Mutating a minibinder against an Enterococcus DUF1722 protein

The target is a DUF1722 domain-containing protein from Enterococcus, possibly a single domain of it: MNDDNRRLQEFQKSWAQNKYWVMGRSQQAYNAIRQLAKNNQWSDEKQVHYATILASLEEVSPTSKTTRVVAEHIWGYFKKRATPEEKQMFQQLVEDENRIIQEMPRFLKSLQLAYPDAYLAKMRWFDE

Its site is mostly helical, mixing positively charged residues (Lys13, Lys19, Arg34), aromatic rings (Trp15, Tyr20, Tyr30, His73, Tyr77, Tyr119) and polar amides (Gln12 and, in a loop, Asn40).

The starting minibinder has 80 residues: SNLFDVDYEDQDMLEDLFLFMYMLLYDIMPNEKMTPAQKRALLEEIRAALEKAKKTSKNKSMAKHLEEVIDQKFKEVDAQ

Here is the predicted structure of the unmutated complex.
């Protein structure tokens, strides 16, 4: 039980960093992890399941669809402060299947540098 | 103040806010050079944001757990 509480703390820290990286690869995996965490109770069995899901996603590439889902969530942090030009760029990229996978993360990272957010700064999703 | 400026009616943003609170409590506060007074001020801000988030959040178990963690952190800071 005390070990489960320590595991919960480690999970919450890890999930904060991995959430959007997972969402960008598999909505099914994202929903499965949220279901594991639903009651804010953790165990060794859940930790193994979580680690297994993360490992399986190392070989999964983002798609335009999964990138769009992540981009819409992250855009929420910037849309009130973004310039008209930045809003136009987001709209161009979010609908462009040929550009979104490579260019949207670079664009949103440029917004993070211009409008720093401490939570987003630690996101694994930006590391690509 | 600006740390917790999110849409409190958006459940996805509230989930991010709760995860950010854990990051502050478990990672940033223990590992940054902060005085006890600075830690207490941050804890007060986190507690105020949590009270606001509790009004609309569907994740009652995480909110309750965060309350307990915050209370424990206040005790730790006040013992210094």
């Amino acid at each position: 039980m005390n070990d489960d509480n320590r595991r919960l703390q480690e999970f919450q820290k890890s999930w904060a960093q991995n959430k959007y990286w997972v969402m960008g690869r598999s909505q099914q995996a994202y929903n499965a992890i949220r279901q594991l965490a639903k009651n804010n109770q953790w165990s060794d069995e859940k930790q193994v399941h979580y680690a297994t899901i993360l490992a399986s996603l190392e070989e999964v590439s983002p798609t335009s669809k999964t990138t769009r889902v992540v981009a819409e969530h992250i855009w929420g942090y910037f849309k009130k402060r973004a310039t008209p030009e930045e809003k136009q760029m987001f709209q161009q990229l979010v609908e462009d299947e040929n550009r979104i996978i490579q260019e949207m993360p670079r664009f949103l990272k440029s917004l993070q540098l211009a409008y720093p957010d401490a939570y987003l700064a630690k996101m694994r999703w930006f590391d690509e | 103040s600006n740390l917790f400026d999110v849409d409190y009616e958006d459940q996805d943003m509230l989930e991010d806010l709760f995860l950010f609170m854990y990051m502050l409590l478990y990672d940033i506060m223990p590992n940054e050079k902060m005085t006890p007074a600075q830690k207490r001020a941050l804890l007060e801000e986190i507690r105020a944001a949590l009270e606001k988030a509790k009004k609309t959040s569907k994740n009652k178990s995480m909110a309750k757990h965060l309350e307990e963690v915050i209370d424990q952190k206040f005790k730790e800071v006040d013992a210094q």

All structures and binding outcomes here are computed, not measured. Mutations always refer to the binder, and each mutant is compared with its parent, the best design so far.

Q: Good or bad for binding: Asp27Asn+His65Phe?

A: Bad, as predicted. Binder position 27 loses its salt bridge to target Lys13. Phe65 rests against target Leu8 and Asn40 but cannot keep histidine's hydrogen bond to the latter. The binder also shifts, and either mutation could be responsible.

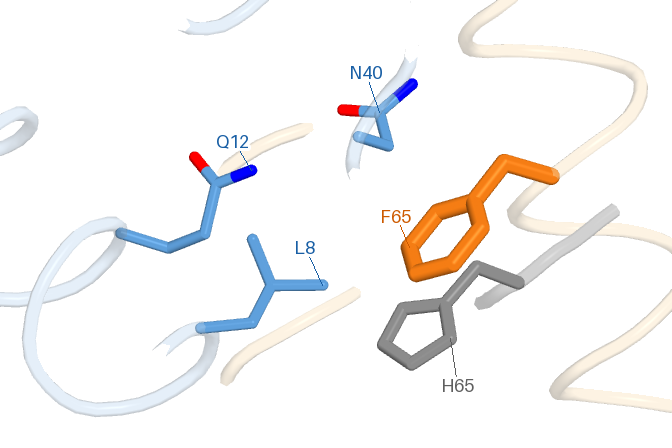
His65Phe with target Leu8, Gln12 and Asn40; close-ups show the old side chain gray, the new one orange and target residues blue. Only one of the repeated predictions is pictured each time, with dashes for its possible hydrogen bonds; a bond that most other predictions lack is treated as absent in the text.

Q: Would Asp16Phe+Tyr26His help or hurt the interaction?

A: It is predicted to hurt badly, leaving no reliable binding mode. The parent's Asp16 forms a salt bridge with target Lys19 and hydrogen bonds with target Tyr20, Tyr77 and Tyr119. Phenylalanine can do neither, a likely cause, though replacing binder Tyr26 beside target Gln9 may contribute.

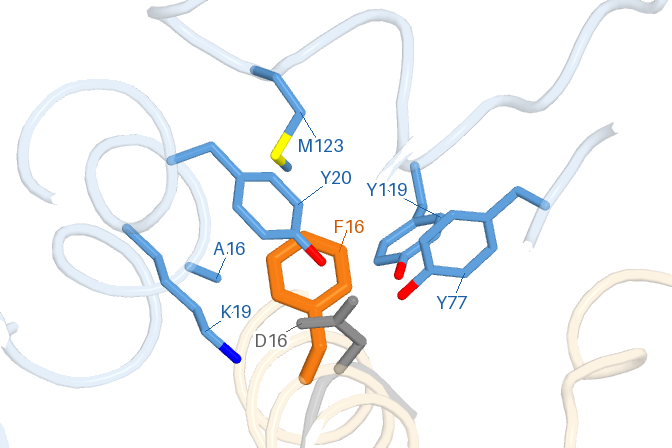
Asp16Phe among target residues including Lys19, Tyr20, Tyr77 and Tyr119.

Q: What does Glu15Phe+Tyr22Asn+Tyr26Gln do to binding?

A: It severely impairs modelled binding, and the binder cannot be placed with confidence. Gone are the carboxylate that pairs with target Lys19 and Arg34 and the rings that lie against target Gln12 and Gln9. Their effects cannot be separated here.

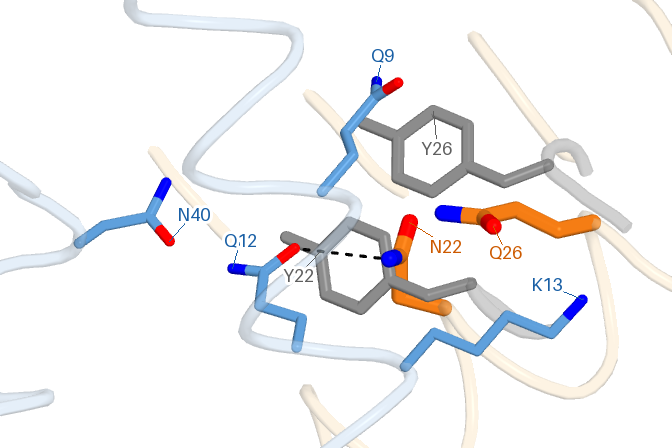
Tyr22Asn+Tyr26Gln with target Gln9, Gln12, Lys13 and Asn40.

Q: Is Asp12Thr+Asp16Leu+Ser61Asn a gain or a loss for binding?

A: A large predicted loss, with no dependable complex. In the parent, Asp12 leans on target His73 and Ser61 only grazes the target's Asn40 loop. The main suspect is Asp16Leu, which offers hydrocarbon to a cluster of polar groups.

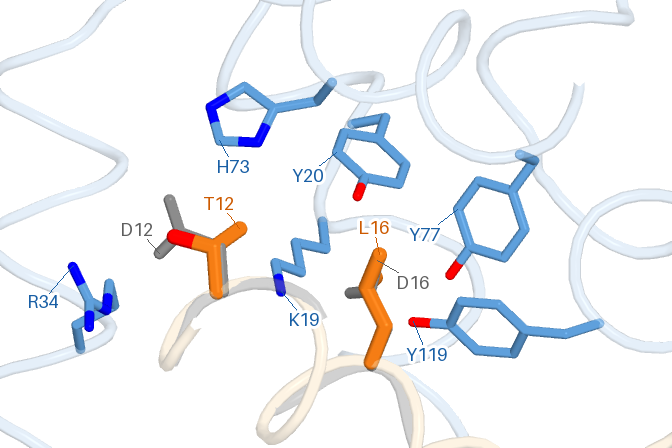
Asp12Thr+Asp16Leu overlaid on the parent's pose, with target residues including Lys19, His73 and Tyr119.

Q: Good or bad for binding: Val69Ile?

A: Good, by prediction, and this mutant becomes the parent. Neither side chain makes lasting contact with the target from this spot in the third helix, so contacts do not explain the gain.

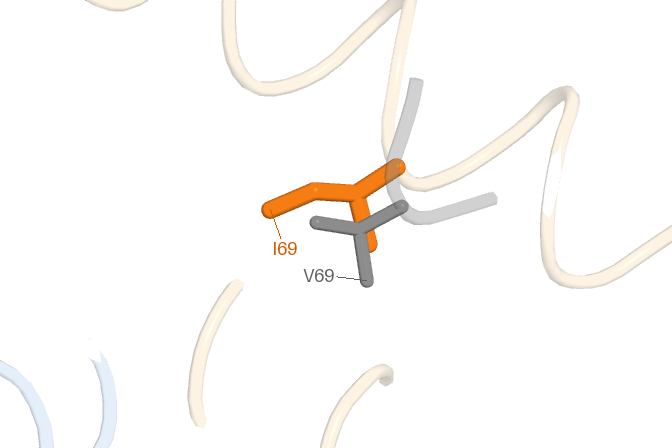
Val69Ile, with no target residue near enough to draw.

Q: Would Tyr22Leu+Met62His help or hurt?

A: The pair is predicted to help, and both mutations are kept. Binder Leu22 stays against target Gln12, without tyrosine's hydrogen bond, while binder Tyr26 and His65 gain contact with that glutamine. Where methionine only brushes target Asn40, His62 hydrogen-bonds to it and reaches target Lys38. Either mutation might supply the gain.

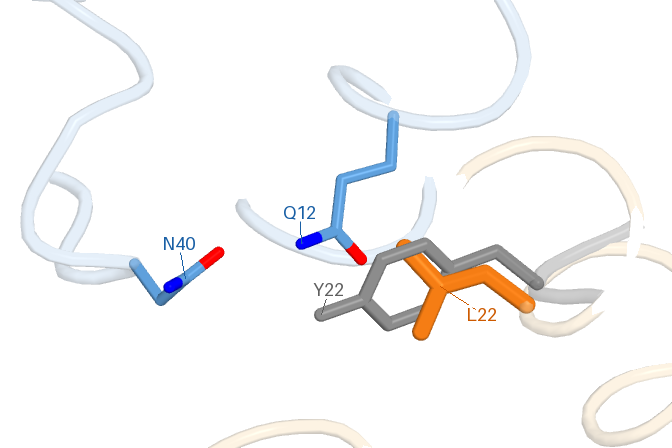
Tyr22Leu beside target Gln12 and Asn40.

Q: What does Asp12Gln do to binding?

A: It leaves predicted binding about the same, so the parent stays. Glutamine keeps the contact with target His73 and reaches far enough to hydrogen-bond with target Tyr30. An added hydrogen bond need not pay, since both partners must give up water.

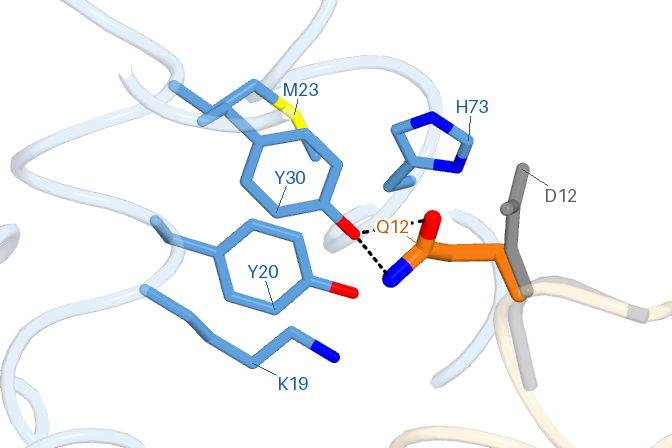
Asp12Gln among target residues including Tyr30 and His73.

Q: Is Phe20Tyr a gain or a loss?

A: A wash in the prediction, and it is not kept. The ring still meets target Tyr119 but leaves target Ala118. Binder Asp16 loses its hydrogen bond to target Tyr77, perhaps offset by new salt bridges to target Lys80 and Arg34.

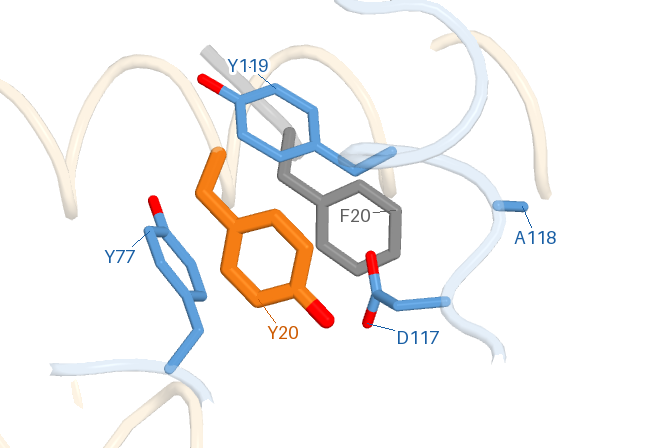
Phe20Tyr with target Tyr77, Asp117, Ala118 and Tyr119.

Q: Good or bad for binding: Leu22Tyr?

A: Very bad, as modelled. Tyrosine still touches target Gln12 and adds a hydrogen bond to target Asn40, but binder Tyr26 loses its bond to that glutamine. This lone reversal shows that leucine matters in this parent, possibly because the bulkier ring disturbs its neighbours.

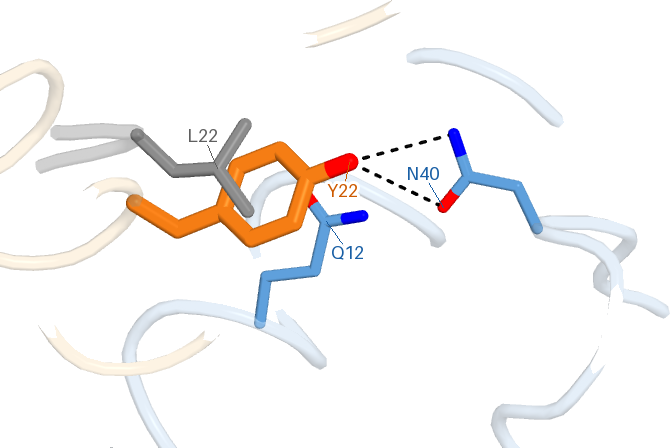
Leu22Tyr beside target Gln12 and Asn40.

Q: Would Glu15His help or hurt?

A: It is expected to hurt. Histidine hydrogen-bonds to target Trp15 and lies against target Arg34, but glutamate's salt bridges to target Lys19 and Arg34 disappear. This positive patch appears to prefer a negative charge to a mostly neutral ring.

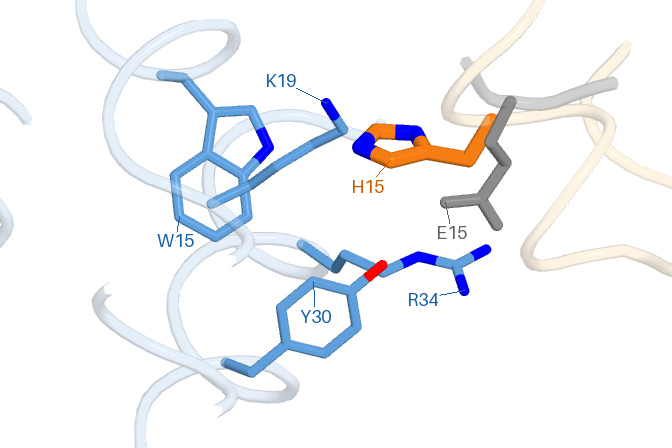
Glu15His with target Trp15, Lys19, Tyr30 and Arg34.

Q: What does His65Leu+Gln72Glu do to binding?

A: It leaves computed binding essentially unchanged, and the parent stays. Binder Leu65 remains against target Asn40 but lacks histidine's hydrogen bond to target Gln12. A new bond from binder Ser61 to the backbone of target Asn39 may compensate. Position 72 has no stable target contact either way.

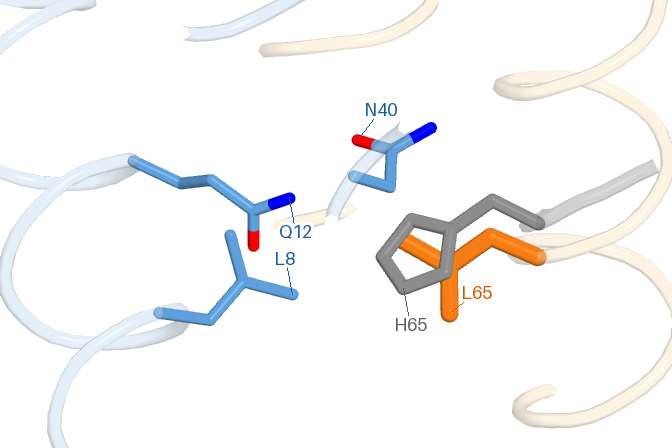
His65Leu with target Leu8, Gln12 and Asn40.

Q: Is Leu19Ile+Leu22Thr+His65Tyr a gain or a loss?

A: A large predicted loss. Binder position 19 loses target Trp15, Thr22 still meets target Gln12, and position 65 trades its bond to that glutamine for contact with target Leu8. Binder Tyr26 also lets go of target Gln12 and Lys13. Isoleucine and threonine branch near the backbone and may suit this helix less well, but no mutation is isolated.

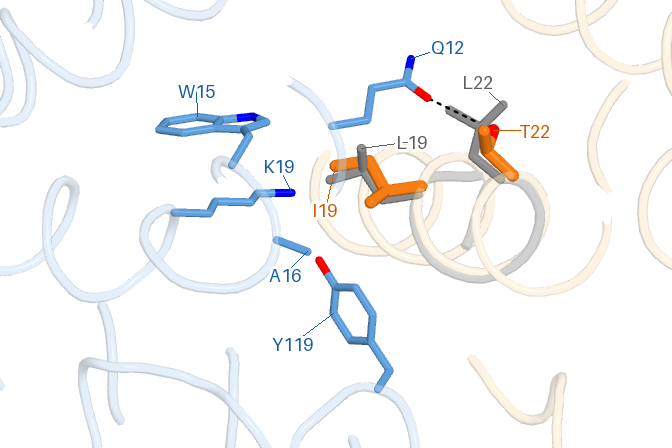
Leu19Ile+Leu22Thr with target Gln12, Trp15, Ala16, Lys19 and Tyr119.

Q: Good or bad for binding: Leu22Tyr+Tyr26Gly+His62Thr?

A: Bad, by prediction. Glycine removes the side chain spanning target Gln9, Gln12 and Lys13, while binder Tyr22 keeps contact with that Gln12 and Thr62 preserves the hydrogen bond to target Asn40. The loss is milder than with Leu22Tyr alone, which the contacts do not readily explain.

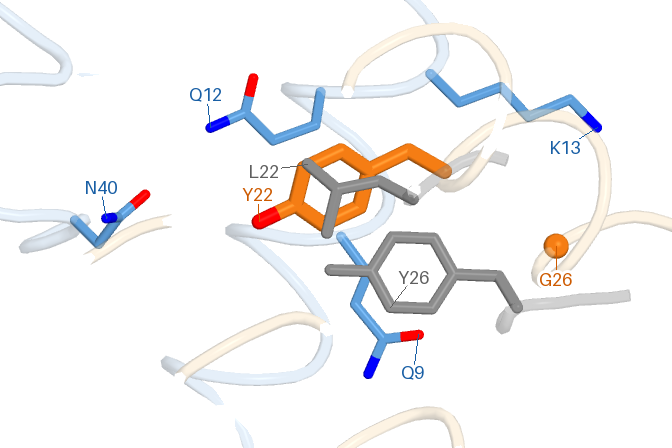
Leu22Tyr+Tyr26Gly with target Gln9, Gln12, Lys13 and Asn40.

Q: Would Leu22Tyr+Ile46Met help or hurt?

A: It is predicted to hurt badly. Position 46, in the binder's second helix, has no steady partner on the target before or after. Binder Tyr22 touches target Gln12, and binder Tyr26 again loses its hydrogen bond there, suggesting that Leu22Tyr is the main cause.

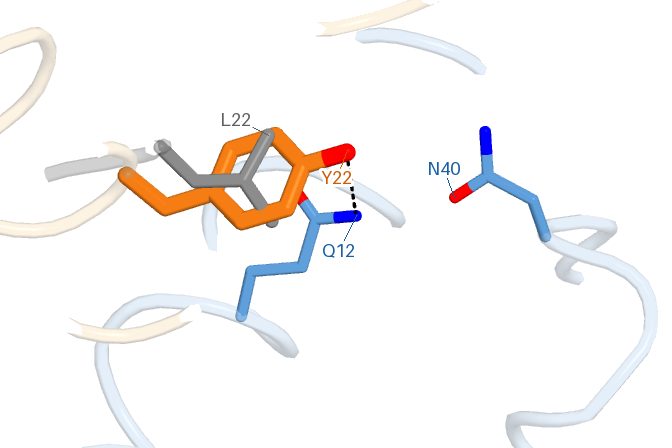
Leu22Tyr near target Gln12 and Asn40.

Q: What does Asp12Gln+His62Thr+His65Leu do to binding?

A: It enhances predicted binding, and this mutant becomes the parent. The binder's Gln12 lies against and hydrogen-bonds to target Tyr30 and His73, where aspartate only touches the histidine. Binder Thr62 and Leu65 hold target Asn40, giving up target Lys38 and Gln12, while binder Asp5, Val6 and Ser61 gain target Lys80, Tyr77 and Asn39, respectively. None of these mutations appears in an earlier improvement, so the benefit may depend on combining them.

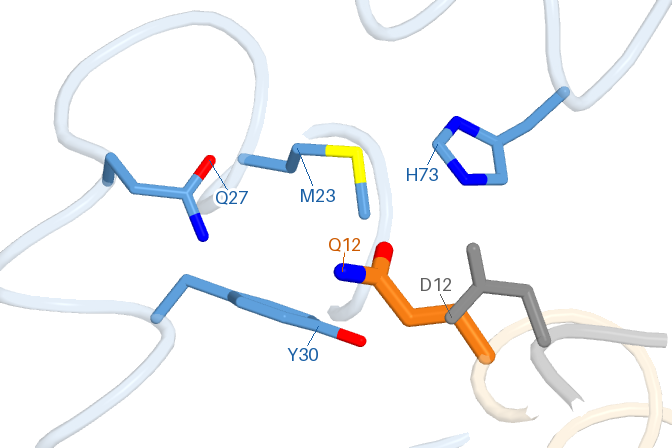
Asp12Gln with target Met23, Gln27, Tyr30 and His73.

Q: Is Asp16Tyr a gain or a loss?

A: A large predicted loss, with no trustworthy placement of the binder. This mutant isolates position 16, whose small carboxylate joins target Lys19, Tyr20, Tyr77 and Tyr119. A larger, uncharged side chain probably cannot satisfy that pocket, consistent with the phenylalanine and leucine mutants.

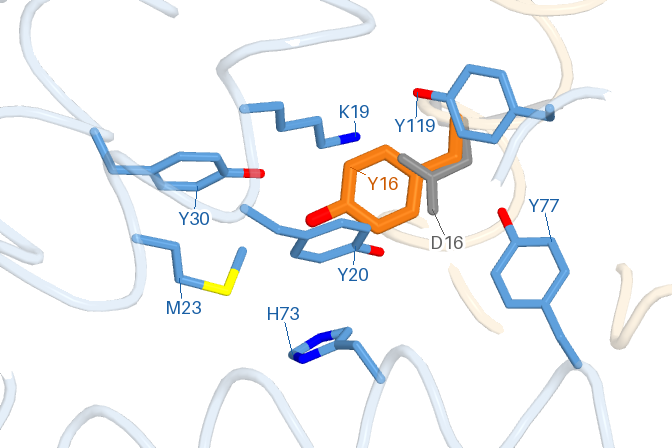
Asp16Tyr overlaid on the parent's pose, with target residues including Lys19, Tyr20, Tyr77 and Tyr119.

Q: Good or bad for binding: Phe20Tyr+Tyr26Asn?

A: Very bad, as computed. Binder Tyr20 retains target Ala118 and Tyr119, but the short Asn26 reaches only target Gln9, losing target Lys13 and the hydrogen bond to target Gln12. Since Phe20Tyr alone is neutral in an earlier parent, Tyr26Asn is the likelier cause.

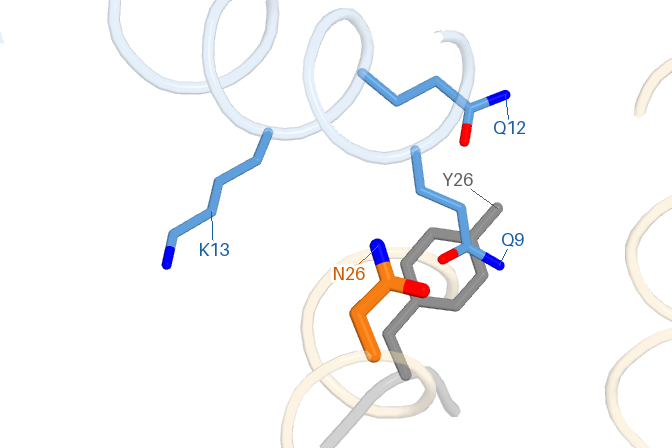
Tyr26Asn with target Gln9, Gln12 and Lys13.

The best design carries Asp12Gln+Tyr22Leu+Met62Thr+His65Leu+Val69Ile, has a confidently modelled interface and is predicted to bind far better than the start: SNLFDVDYEDQQMLEDLFLFMLMLLYDIMPNEKMTPAQKRALLEEIRAALEKAKKTSKNKSTAKLLEEIIDQKFKEVDAQ

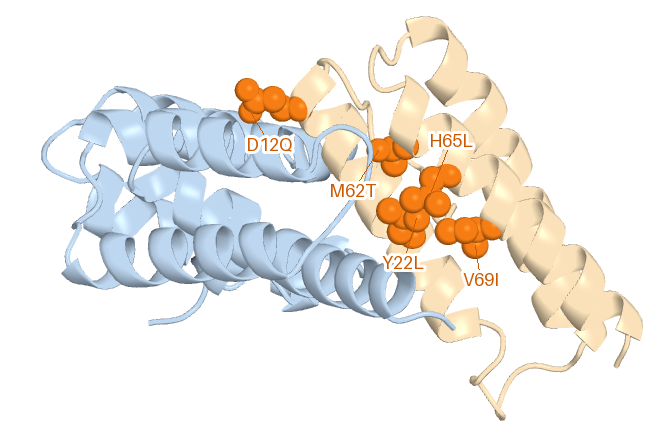
The final complex, target pale blue and binder pale orange, with side chains that differ from the start as orange spheres.

The predictions favor a binder whose first helix carries most of the interface. It needs Asp16 in the target's lysine and tyrosine pocket, and an acid at 15 facing target Arg34. Further along, they favor Leu22 against target Gln12 and, on evidence from combined mutations, Leu19 against target Trp15 and Tyr26 across target Gln9, Gln12 and Lys13. Binder position 20 accepts phenylalanine or tyrosine.

On the third helix, Thr62 and Leu65 suit the target's Asn40 loop when combined with glutamine at binder position 12, and Ile69 helps without steady contact. The changes to avoid are a large uncharged residue at 16, loss of the charge at 15, tyrosine at 22 and, probably, a shorter side chain at 26.